The target is an OmpA family protein from Aquisalimonas sp. 2447.

Target sequence: MPPHEPLLGKLARALEAVEGRIVVAGHTDSQAIRTTRFPSNWHLSLERANSVARQLDERASLSGRLLPEGRGATEPVAGNDTAEGRARNRRVTIEIRTQ

Starting nanobody (VHH), numbered sequentially along the chain: EVQLVESGGGLVQAGGFLRLSCELRGSTFSNDVVAWFRQAPGKEREFVAGMIGDNIHFEFVKGRFTISRDNAKSTVYLQMSSLKPEDTAIYFCARGLRIELPPSASDFSYWGRGTQVTVSS

Structure prediction before any mutation:
């Protein structure tokens, strides 16, 4: 995972020019999590989304359009039975929702 | 229905240039994500550059590749410069509704067949 400041900054500034809501969705693997800080996979996934949304908002004027969402383990992109697949499922996605 | 057709690949010497084209057939651009990925032998597809709408572009290969579009031709381009042998791969155009951070092939629903780029020393 090679995210770095230039890529995130370019994305944030480009999102200023796009109309609509910017959905920032967090995702987890299927392993159940229950901690004091993150009582469920949904809570963890939402915190991932919030973290990315804050970083985007720091780099561009996007407030009011960012919609962080937690998706828990409900949208896997790889199998959860391997460490590699679980790592792929622990991700954040961005999509534009026009209304 | 969306159809993606890549062209422009070929054999080029190191330090050279290529422009890859991805024609988007069947619909116009909107807020969809269009991206270029590449796959070298024995490796997984990796993100090269992506574009959301008309304005958003970002790249993985530092400073050497630029994504752009021509709305009149419904075509997205990958301008490749200062090519190196390690850029040798099949290059794929992809379209989806979202982008991962970091970008990944897993969220793209439509793919072209790919175009081979071979960079010789």
């Amino acid at each position: 995972m090679p995210p770095h400041e230039p890529l995130l900054g370019k994305l944030a500034r480009a999102l200023e020019a796009v109309e609509g809501r910017i959905v920032v969705a967090g995702h987890t693997d299927s392993q159940a999590i229950r901690t004091t800080r993150f009582p469920s996979n949904w809570h963890l996934s939402l915190e991932r989304a919030n973290s990315v949304a804050r970083q985007l908002d720091e780099r561009a004027s996007l407030s009011g359009r960012l919609l962080p969402e937690g998706r828990g383990a409900t949208e896997p992109v790889a199998g959860n039975d391997t460490a590699e697949g679980r790592a792929r499922n622990r991700r954040v996605t961005i999509e534009i929702r026009t209304q | 229905e969306v159809q993606l057709v890549e062209s422009g690949g070929g054999l080029v010497q190191a330090g050279g240039f290529l422009r890859l084209s991805c024609e988007l057939r069947g619909s116009t651009f909107s807020n969809d994500v269009v991206a270029w990925f590449r796959q070298a032998p024995g490796k997984e597809r990796e993100f090269v550059a992506g574009m959301i709408g008309d304005n958003i572009h970002f790249e993985f290969v530092k400073g050497r590749f630029t994504i752009s579009r021509d709305n009149a031709k419904s075509t997205v381009y990958l301008q490749m410069s200062s090519l190196k042998p390690e850029d040798t791969a099949i290059y794929f155009c992809a379209r989806g509704l979202r982008i991962e951070l970091p970008p990944s092939a897993s969220d793209f629903s439509y793919w072209g067949r790919g175009t081979q780029v071979t960079v010789s020393s």

All structures and outcomes here are computed rather than measured, with effects on binding judged by scoring the interfaces of predicted complexes.

## Trial 1: P103G

P103G replaces Pro103 in the binder's CDR3 with glycine, trading a constrained backbone for a flexible one. The starting design has no reliable placement on the target, so the proline has no assignable contacts. The variant is inferior by the score and is set aside. It cannot be placed reliably either, which leaves the decline unexplained.

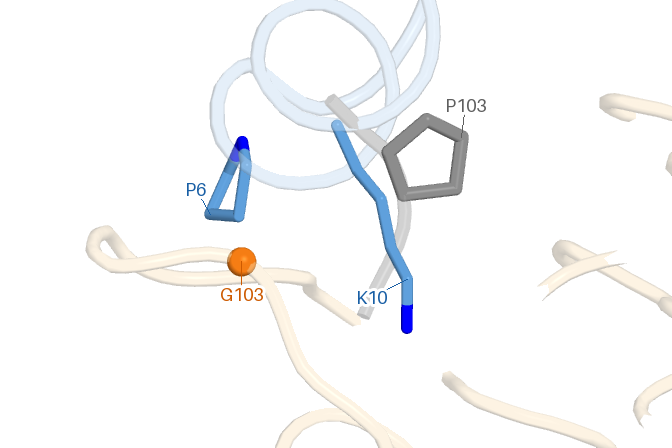
P103G near target Pro6 and Lys10, with the old binder laid onto the new pose, the old side chain in gray, the new residue in orange and target residues in blue. Only one of the repeated predictions is pictured each time, with dashes for its possible hydrogen bonds; the description keeps to bonds found in a majority of the models.

## Trial 2: S106D

S106D puts a carboxylate in place of the hydroxyl of CDR3 Ser106, whose contacts are likewise unknown. The mutation comes out ahead in the prediction and gives the new working design. The binder now takes a definite position, with Asp106 against target Val77. Target Arg88 lies nearby, so a negative charge plausibly suits this patch, although no salt bridge is seen in this model.

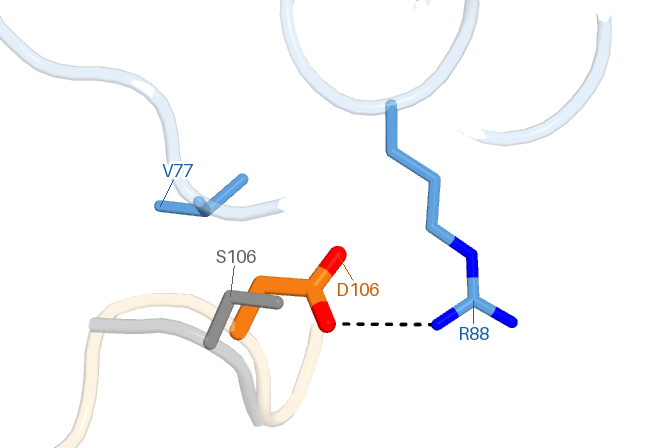
S106D with target Val77 and Arg88.

## Trial 3: L101F

L101F enlarges CDR3 Leu101, which nestles against target Leu7, Leu11 and Ile94 and shares a backbone hydrogen bond with target Val92. By the score, the result is far inferior, and leucine stays. The complex no longer has a dependable arrangement. Phenylalanine is hydrophobic too, so the likely difficulty is fitting a broad, rigid ring among these aliphatic side chains.

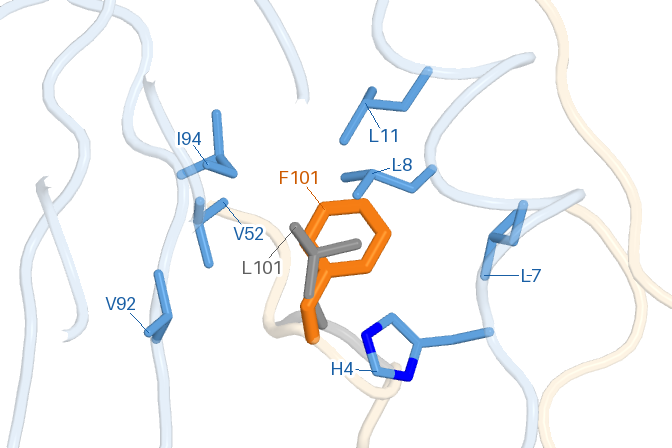
L101F among target Leu7, Leu8, Leu11, Val92 and Ile94.

## Trial 4: I52V/R98S

I52V/R98S shortens two binder side chains. Ile52 in CDR2 grazes target Leu11, Leu15, Val18 and Ile96. Arg98 in CDR3 forms salt bridges with target Glu75 and Glu95 and rests against Thr93 and Glu95, though it also lies near the like charges of target Arg71 and Arg91.

The pair comes out far behind in the prediction and is dropped. No trustworthy placement remains. Losing the arginine's salt bridges is a plausible cause, but the smaller residue at position 52 may contribute.

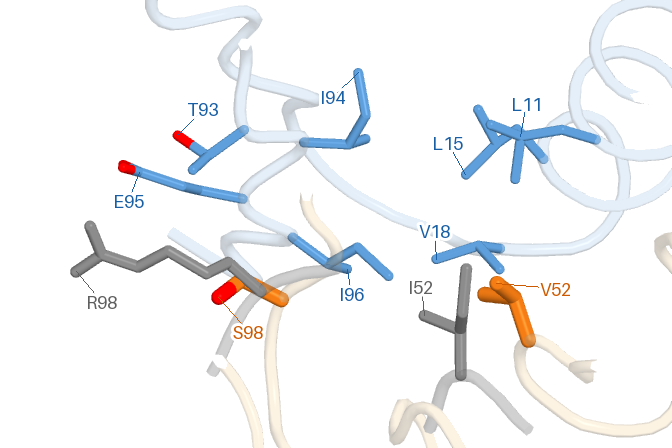
I52V/R98S with target Leu11, Leu15, Val18, Thr93 and Glu95.

## Trial 5: R98K/P102Q

R98K/P102Q exchanges the binder's salt-bridging Arg98 for lysine and replaces CDR3 Pro102, which lightly brushes target His4 and Leu7. This variant is far inferior by the score, leaving the working design as it is. Its position on the target is uncertain even though the positive charge is preserved. Lysine may lack the reach and hydrogen-bonding geometry of arginine, or the loop may need proline's stiffness; the trial cannot separate the two.

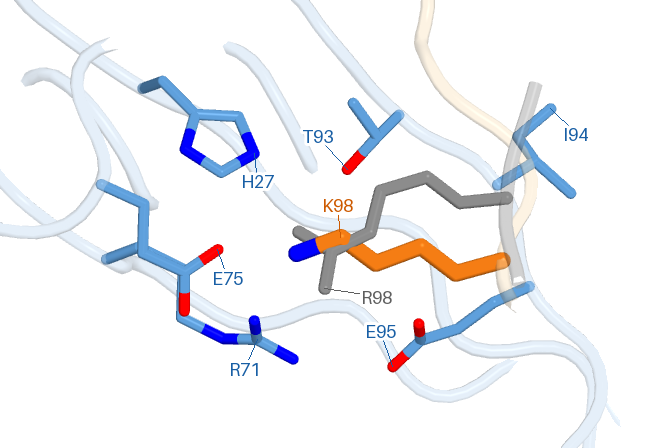
R98K laid onto the earlier design's pose, near target Arg71, Glu75, Thr93 and Glu95.

## Trial 6: I52L/R98D

I52L/R98D alters the branching of binder Ile52, at the edge of the target's hydrophobic surface, and reverses the charge of binder Arg98, the partner of target Glu75 and Glu95. The prediction puts it far behind, and neither mutation is kept. Again no convincing complex forms. Aspartate would be expected to repel the two glutamates, although Arg98 has not been changed alone and cannot be given all the blame.

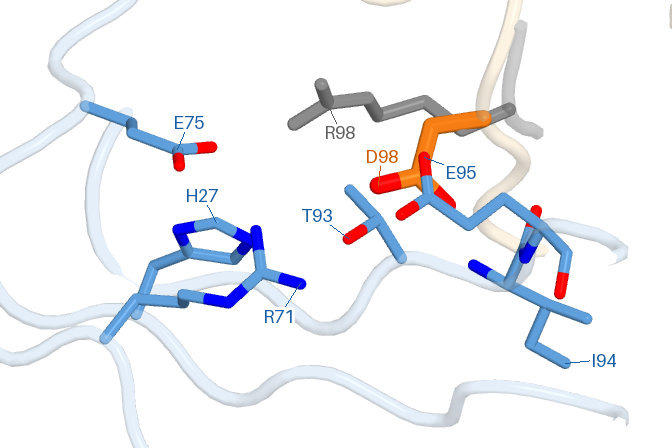
R98D laid onto the earlier design's pose, near target Arg71, Glu75, Thr93 and Glu95.

## Trial 7: D106E

D106E adds a methylene group to binder Asp106, which lies against target Val77. Glutamate proves inferior by the score, so aspartate is retained. The variant has no well-defined position on the target. Because the charge is unchanged, the result suggests that the length of the side chain matters here.

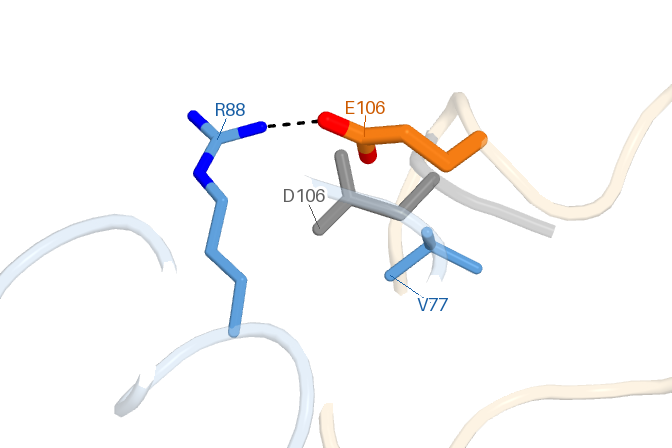
D106E with target Val77 and Arg88.

## Trial 8: E100S

E100S removes the charge of CDR3 Glu100, which lies along target Arg91 and forms a salt bridge with it. The serine variant is superior by the score and becomes the working design.

Ser100 only skims target Arg91, Val92 and Thr93. Elsewhere, binder Glu44 is no longer close to the like charge of target Glu84, while binder Phe60 and Arg98 lose their packing against target Leu7 and Glu95, respectively. Relief of repulsion may help, but the contacts do not fully explain the gain. A modelled salt bridge does not guarantee that a residue is the best choice for its position.

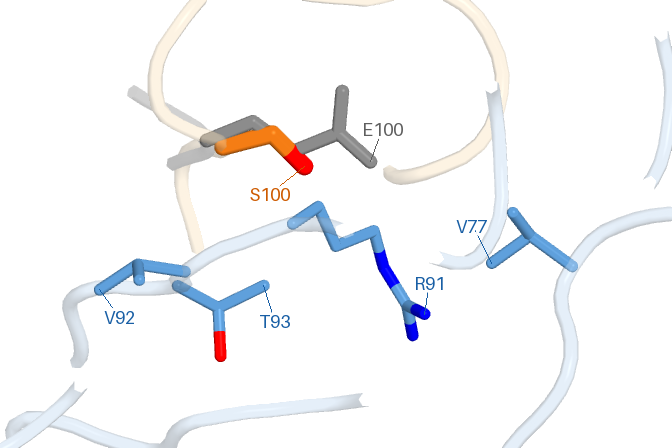
E100S with target Val77, Arg91, Val92 and Thr93.

## Trial 9: I56V/I99H

I56V/I99H changes two binder isoleucines. Ile56 in CDR2 leans on Ala14 and Val18 of the target, and Ile99 in CDR3 pairs its backbone with that of Ile94 in a target strand. The combination falls far behind in the prediction and is discarded. The binder cannot be positioned with confidence. A polar histidine might disturb the strand pairing, or valine might weaken the CDR2 packing.

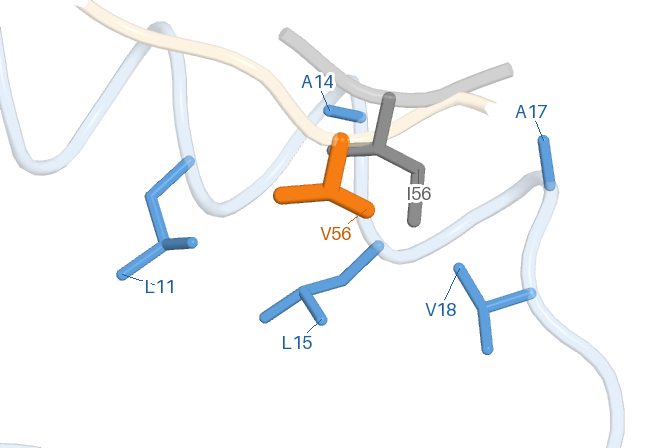
I56V with target Leu11, Ala14, Leu15, Ala17 and Val18.

## Trial 10: H57A/S100D

H57A/S100D trims CDR2 His57, in marginal contact with target Ala14, and puts an acid in place of binder Ser100, which skims target Arg91 through Thr93. Together they come out ahead in the prediction, and both enter the working design.

Ala57 still only grazes target Ala14, whereas Asp100 forms a salt bridge with target Arg91. Binder Phe60 and Arg98 regain their packing against target Leu7 and Glu95. The shorter acid may fit better than glutamate did, or removing the histidine ring may let the binder settle closer; neither mutation can be credited alone.

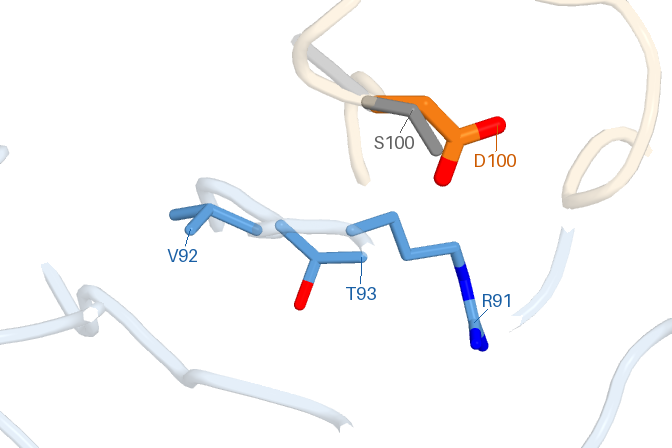
S100D with target Arg91, Val92 and Thr93.

## Trial 11: D100S/D107S

D100S/D107S neutralizes CDR3 Asp100 and Asp107, both salt-bridged to target Arg91. The result is superior by the score, and the working design takes both serines.

Ser100 returns to light contact with target Arg91 through Thr93, and Ser107 has no consistent partner. In CDR1, Asn31 gains a hydrogen bond to the backbone of target Glu19. Binder Arg98 loses its salt bridge with target Glu75 but also escapes the positive charges of target Arg71 and Arg91. These wider adjustments may outweigh the lost ion pairs, and pairing with target Arg91 appears dispensable.

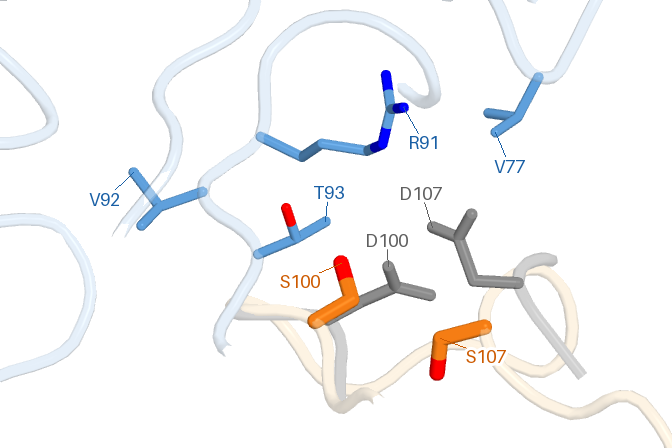
D100S/D107S with target Val77, Arg91, Val92 and Thr93.

## Trial 12: I99V/D106F

I99V/D106F shortens binder Ile99, the backbone partner of target Ile94, and replaces binder Asp106, which by now both touches target Val77 and forms a salt bridge with target Arg88. The variant is about level by the score, and the working design is unchanged.

Val99 keeps the backbone hydrogen bond and adds packing against target Ile94. Phe106 still rests on target Val77, while the binder's framework Glu44 takes over the salt bridge with Arg88. Gains and losses may cancel, so neither mutation is shown to be neutral by itself.

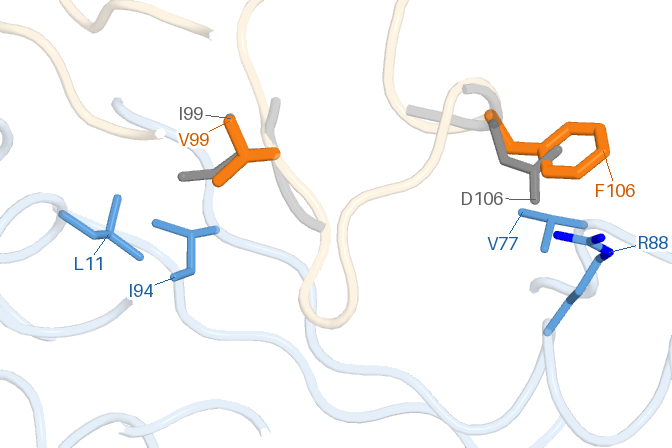
I99V/D106F with target Leu11, Val77, Arg88 and Ile94.

## Trial 13: I99W/S100T

I99W/S100T adds bulk at binder Ile99, hydrogen-bonded through its backbone to target Ile94, and at binder Ser100, in loose contact with target Arg91 through Thr93. In the prediction the pair comes out behind, and it is not adopted. Trp99 preserves the hydrogen bond and reaches target Leu11, while Thr100 presses against target Arg91. The added contacts do not explain the decline, though larger side chains might strain the loop where it runs along the target strand.

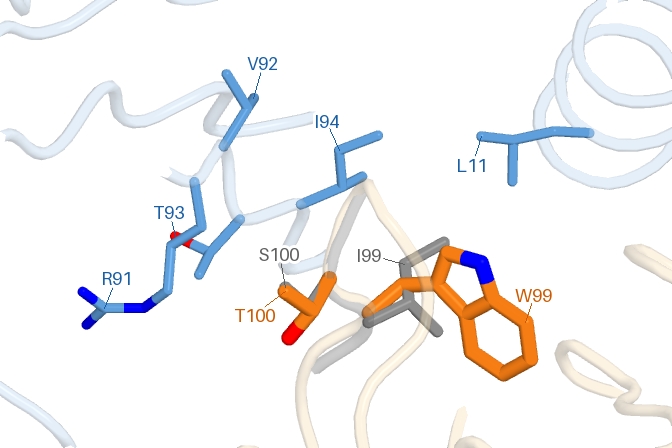
I99W/S100T with target Leu11, Arg91, Val92, Thr93 and Ile94.

## Trial 14: L101F in a different background

L101F is now made in the current working design, where binder Leu101 contacts target Leu11 and Ile94 and bonds to the backbone of Val92. Phenylalanine is inferior by the score, and leucine remains. This time the complex stays well defined: Phe101 keeps the hydrogen bond and touches target Leu7, Leu8 and Leu11, but not Ile94. The ring seems to favor the helix at the expense of the strand, whereas leucine spans both.

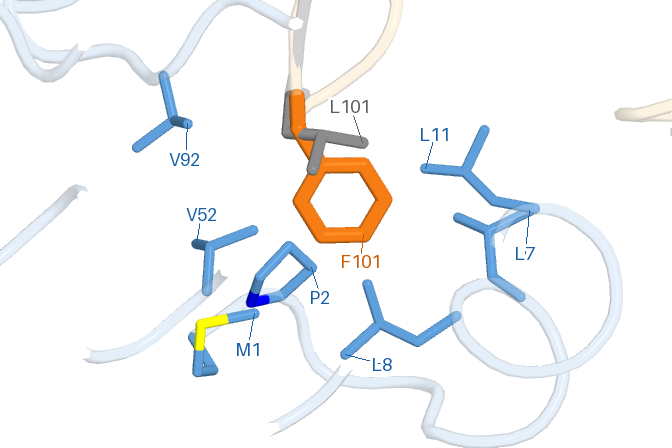
L101F with target Leu7, Leu8, Leu11, Val52 and Val92.

## Trial 15: P103R

P103R introduces a long, positive side chain at CDR3 Pro103, which has no persistent contact with the target. The mutation comes out far behind in the prediction and is rejected.

Arg103 finds no steady partner either, but the binder shifts on the target. Binder Asn31 loses its hydrogen bond to target Glu19, and binder Ile56 replaces Asn55 against target Ala14. Since glycine also fares poorly here, proline probably acts indirectly by holding CDR3 in shape.

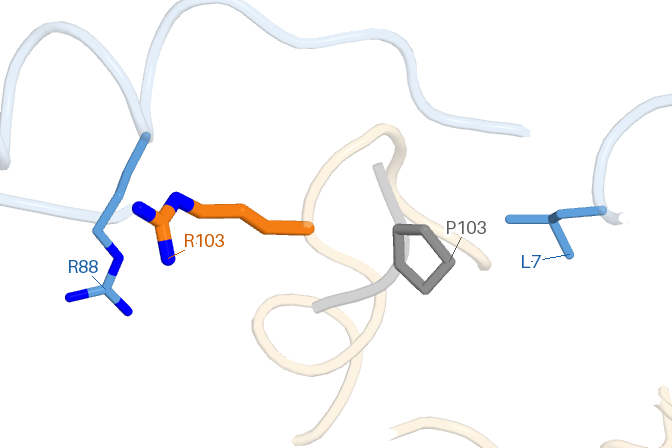
P103R with target Leu7 and Arg88.

## Trial 16: L101W

L101W puts an indole ring at binder Leu101, which sits against target Leu11 and Ile94 and pairs with the backbone of Val92. The variant is inferior by the score, so the working design stands. Trp101 retains the hydrogen bond and spreads over target His4, Leu7, Leu8 and Leu11, but loses Ile94. As with phenylalanine, broader contact along the helix apparently does not make up for leucine's fit between helix and strand.

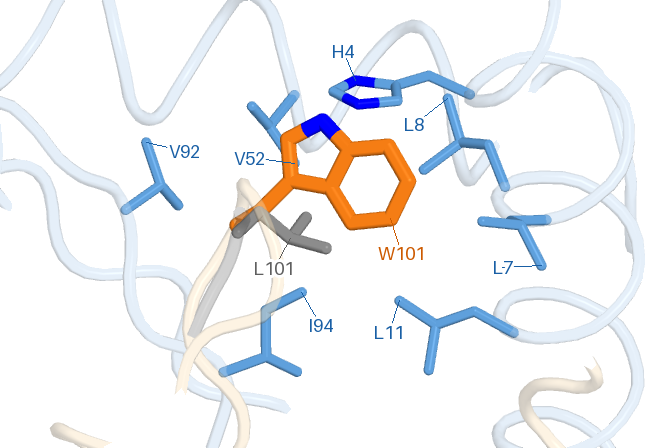
L101W with target His4, Leu7, Leu8, Leu11, Val92 and Ile94.

## The final design and what the target favors

The best design is that of trial 11, which carries H57A/E100S/S106D/D107S relative to the start. It is far superior to the starting nanobody by the score, and its interface is predicted with moderate confidence.

Final sequence: EVQLVESGGGLVQAGGFLRLSCELRGSTFSNDVVAWFRQAPGKEREFVAGMIGDNIAFEFVKGRFTISRDNAKSTVYLQMSSLKPEDTAIYFCARGLRISLPPSADSFSYWGRGTQVTVSS

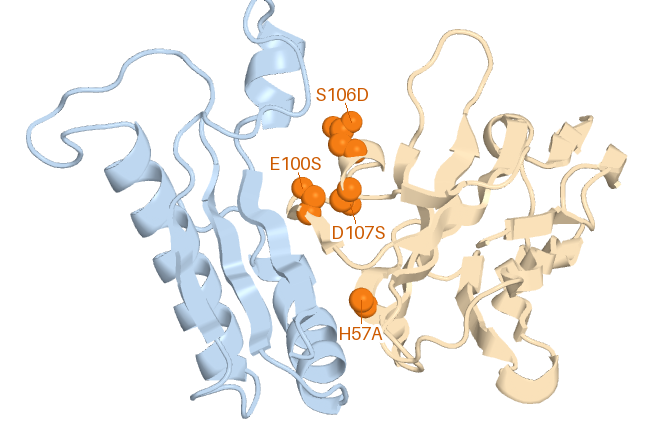
The whole final complex, with the target in pale blue, the binder in pale orange and the side chains that differ from the start as orange spheres.

The predictions favor a CDR3 that runs along the target strand, with binder Ile99 and Leu101 making backbone hydrogen bonds to target Ile94 and Val92. Aliphatic side chains suit both positions: leucine at 101 bridges target Leu11 and Ile94, while 99 takes isoleucine or, in one paired change, valine. On either side, binder Arg98 pairs with target Glu95, and binder Asp106 meets target Val77 and Arg88. Aspartate is preferred there to serine or glutamate, although phenylalanine is tolerated alongside I99V. Binder Pro102 touches target His4, and binder Pro103 probably shapes the loop.

The target's helical face and adjoining loop are met mainly by hydrophobic side chains. Binder Ile52 covers target Ala14, Leu15 and Val18, and binder Ala57, Phe58 and Phe60 together cover target Leu7 and Leu11. Polar residues complete the patch: binder Asn31 touches target Val18 and bonds to the backbone of Glu19, binder Asn55 rests on target Ala14, and binder Glu59 pairs with target Lys10.

The predictions argue against aromatic rings at binder position 101 and against replacing Pro103. Less certainly, because the mutations come in pairs, they also disfavor replacing Arg98 or putting histidine or tryptophan at 99. Target Arg91 needs no acidic partner in these models, and the best design carries small, neutral serines at binder positions 100 and 107.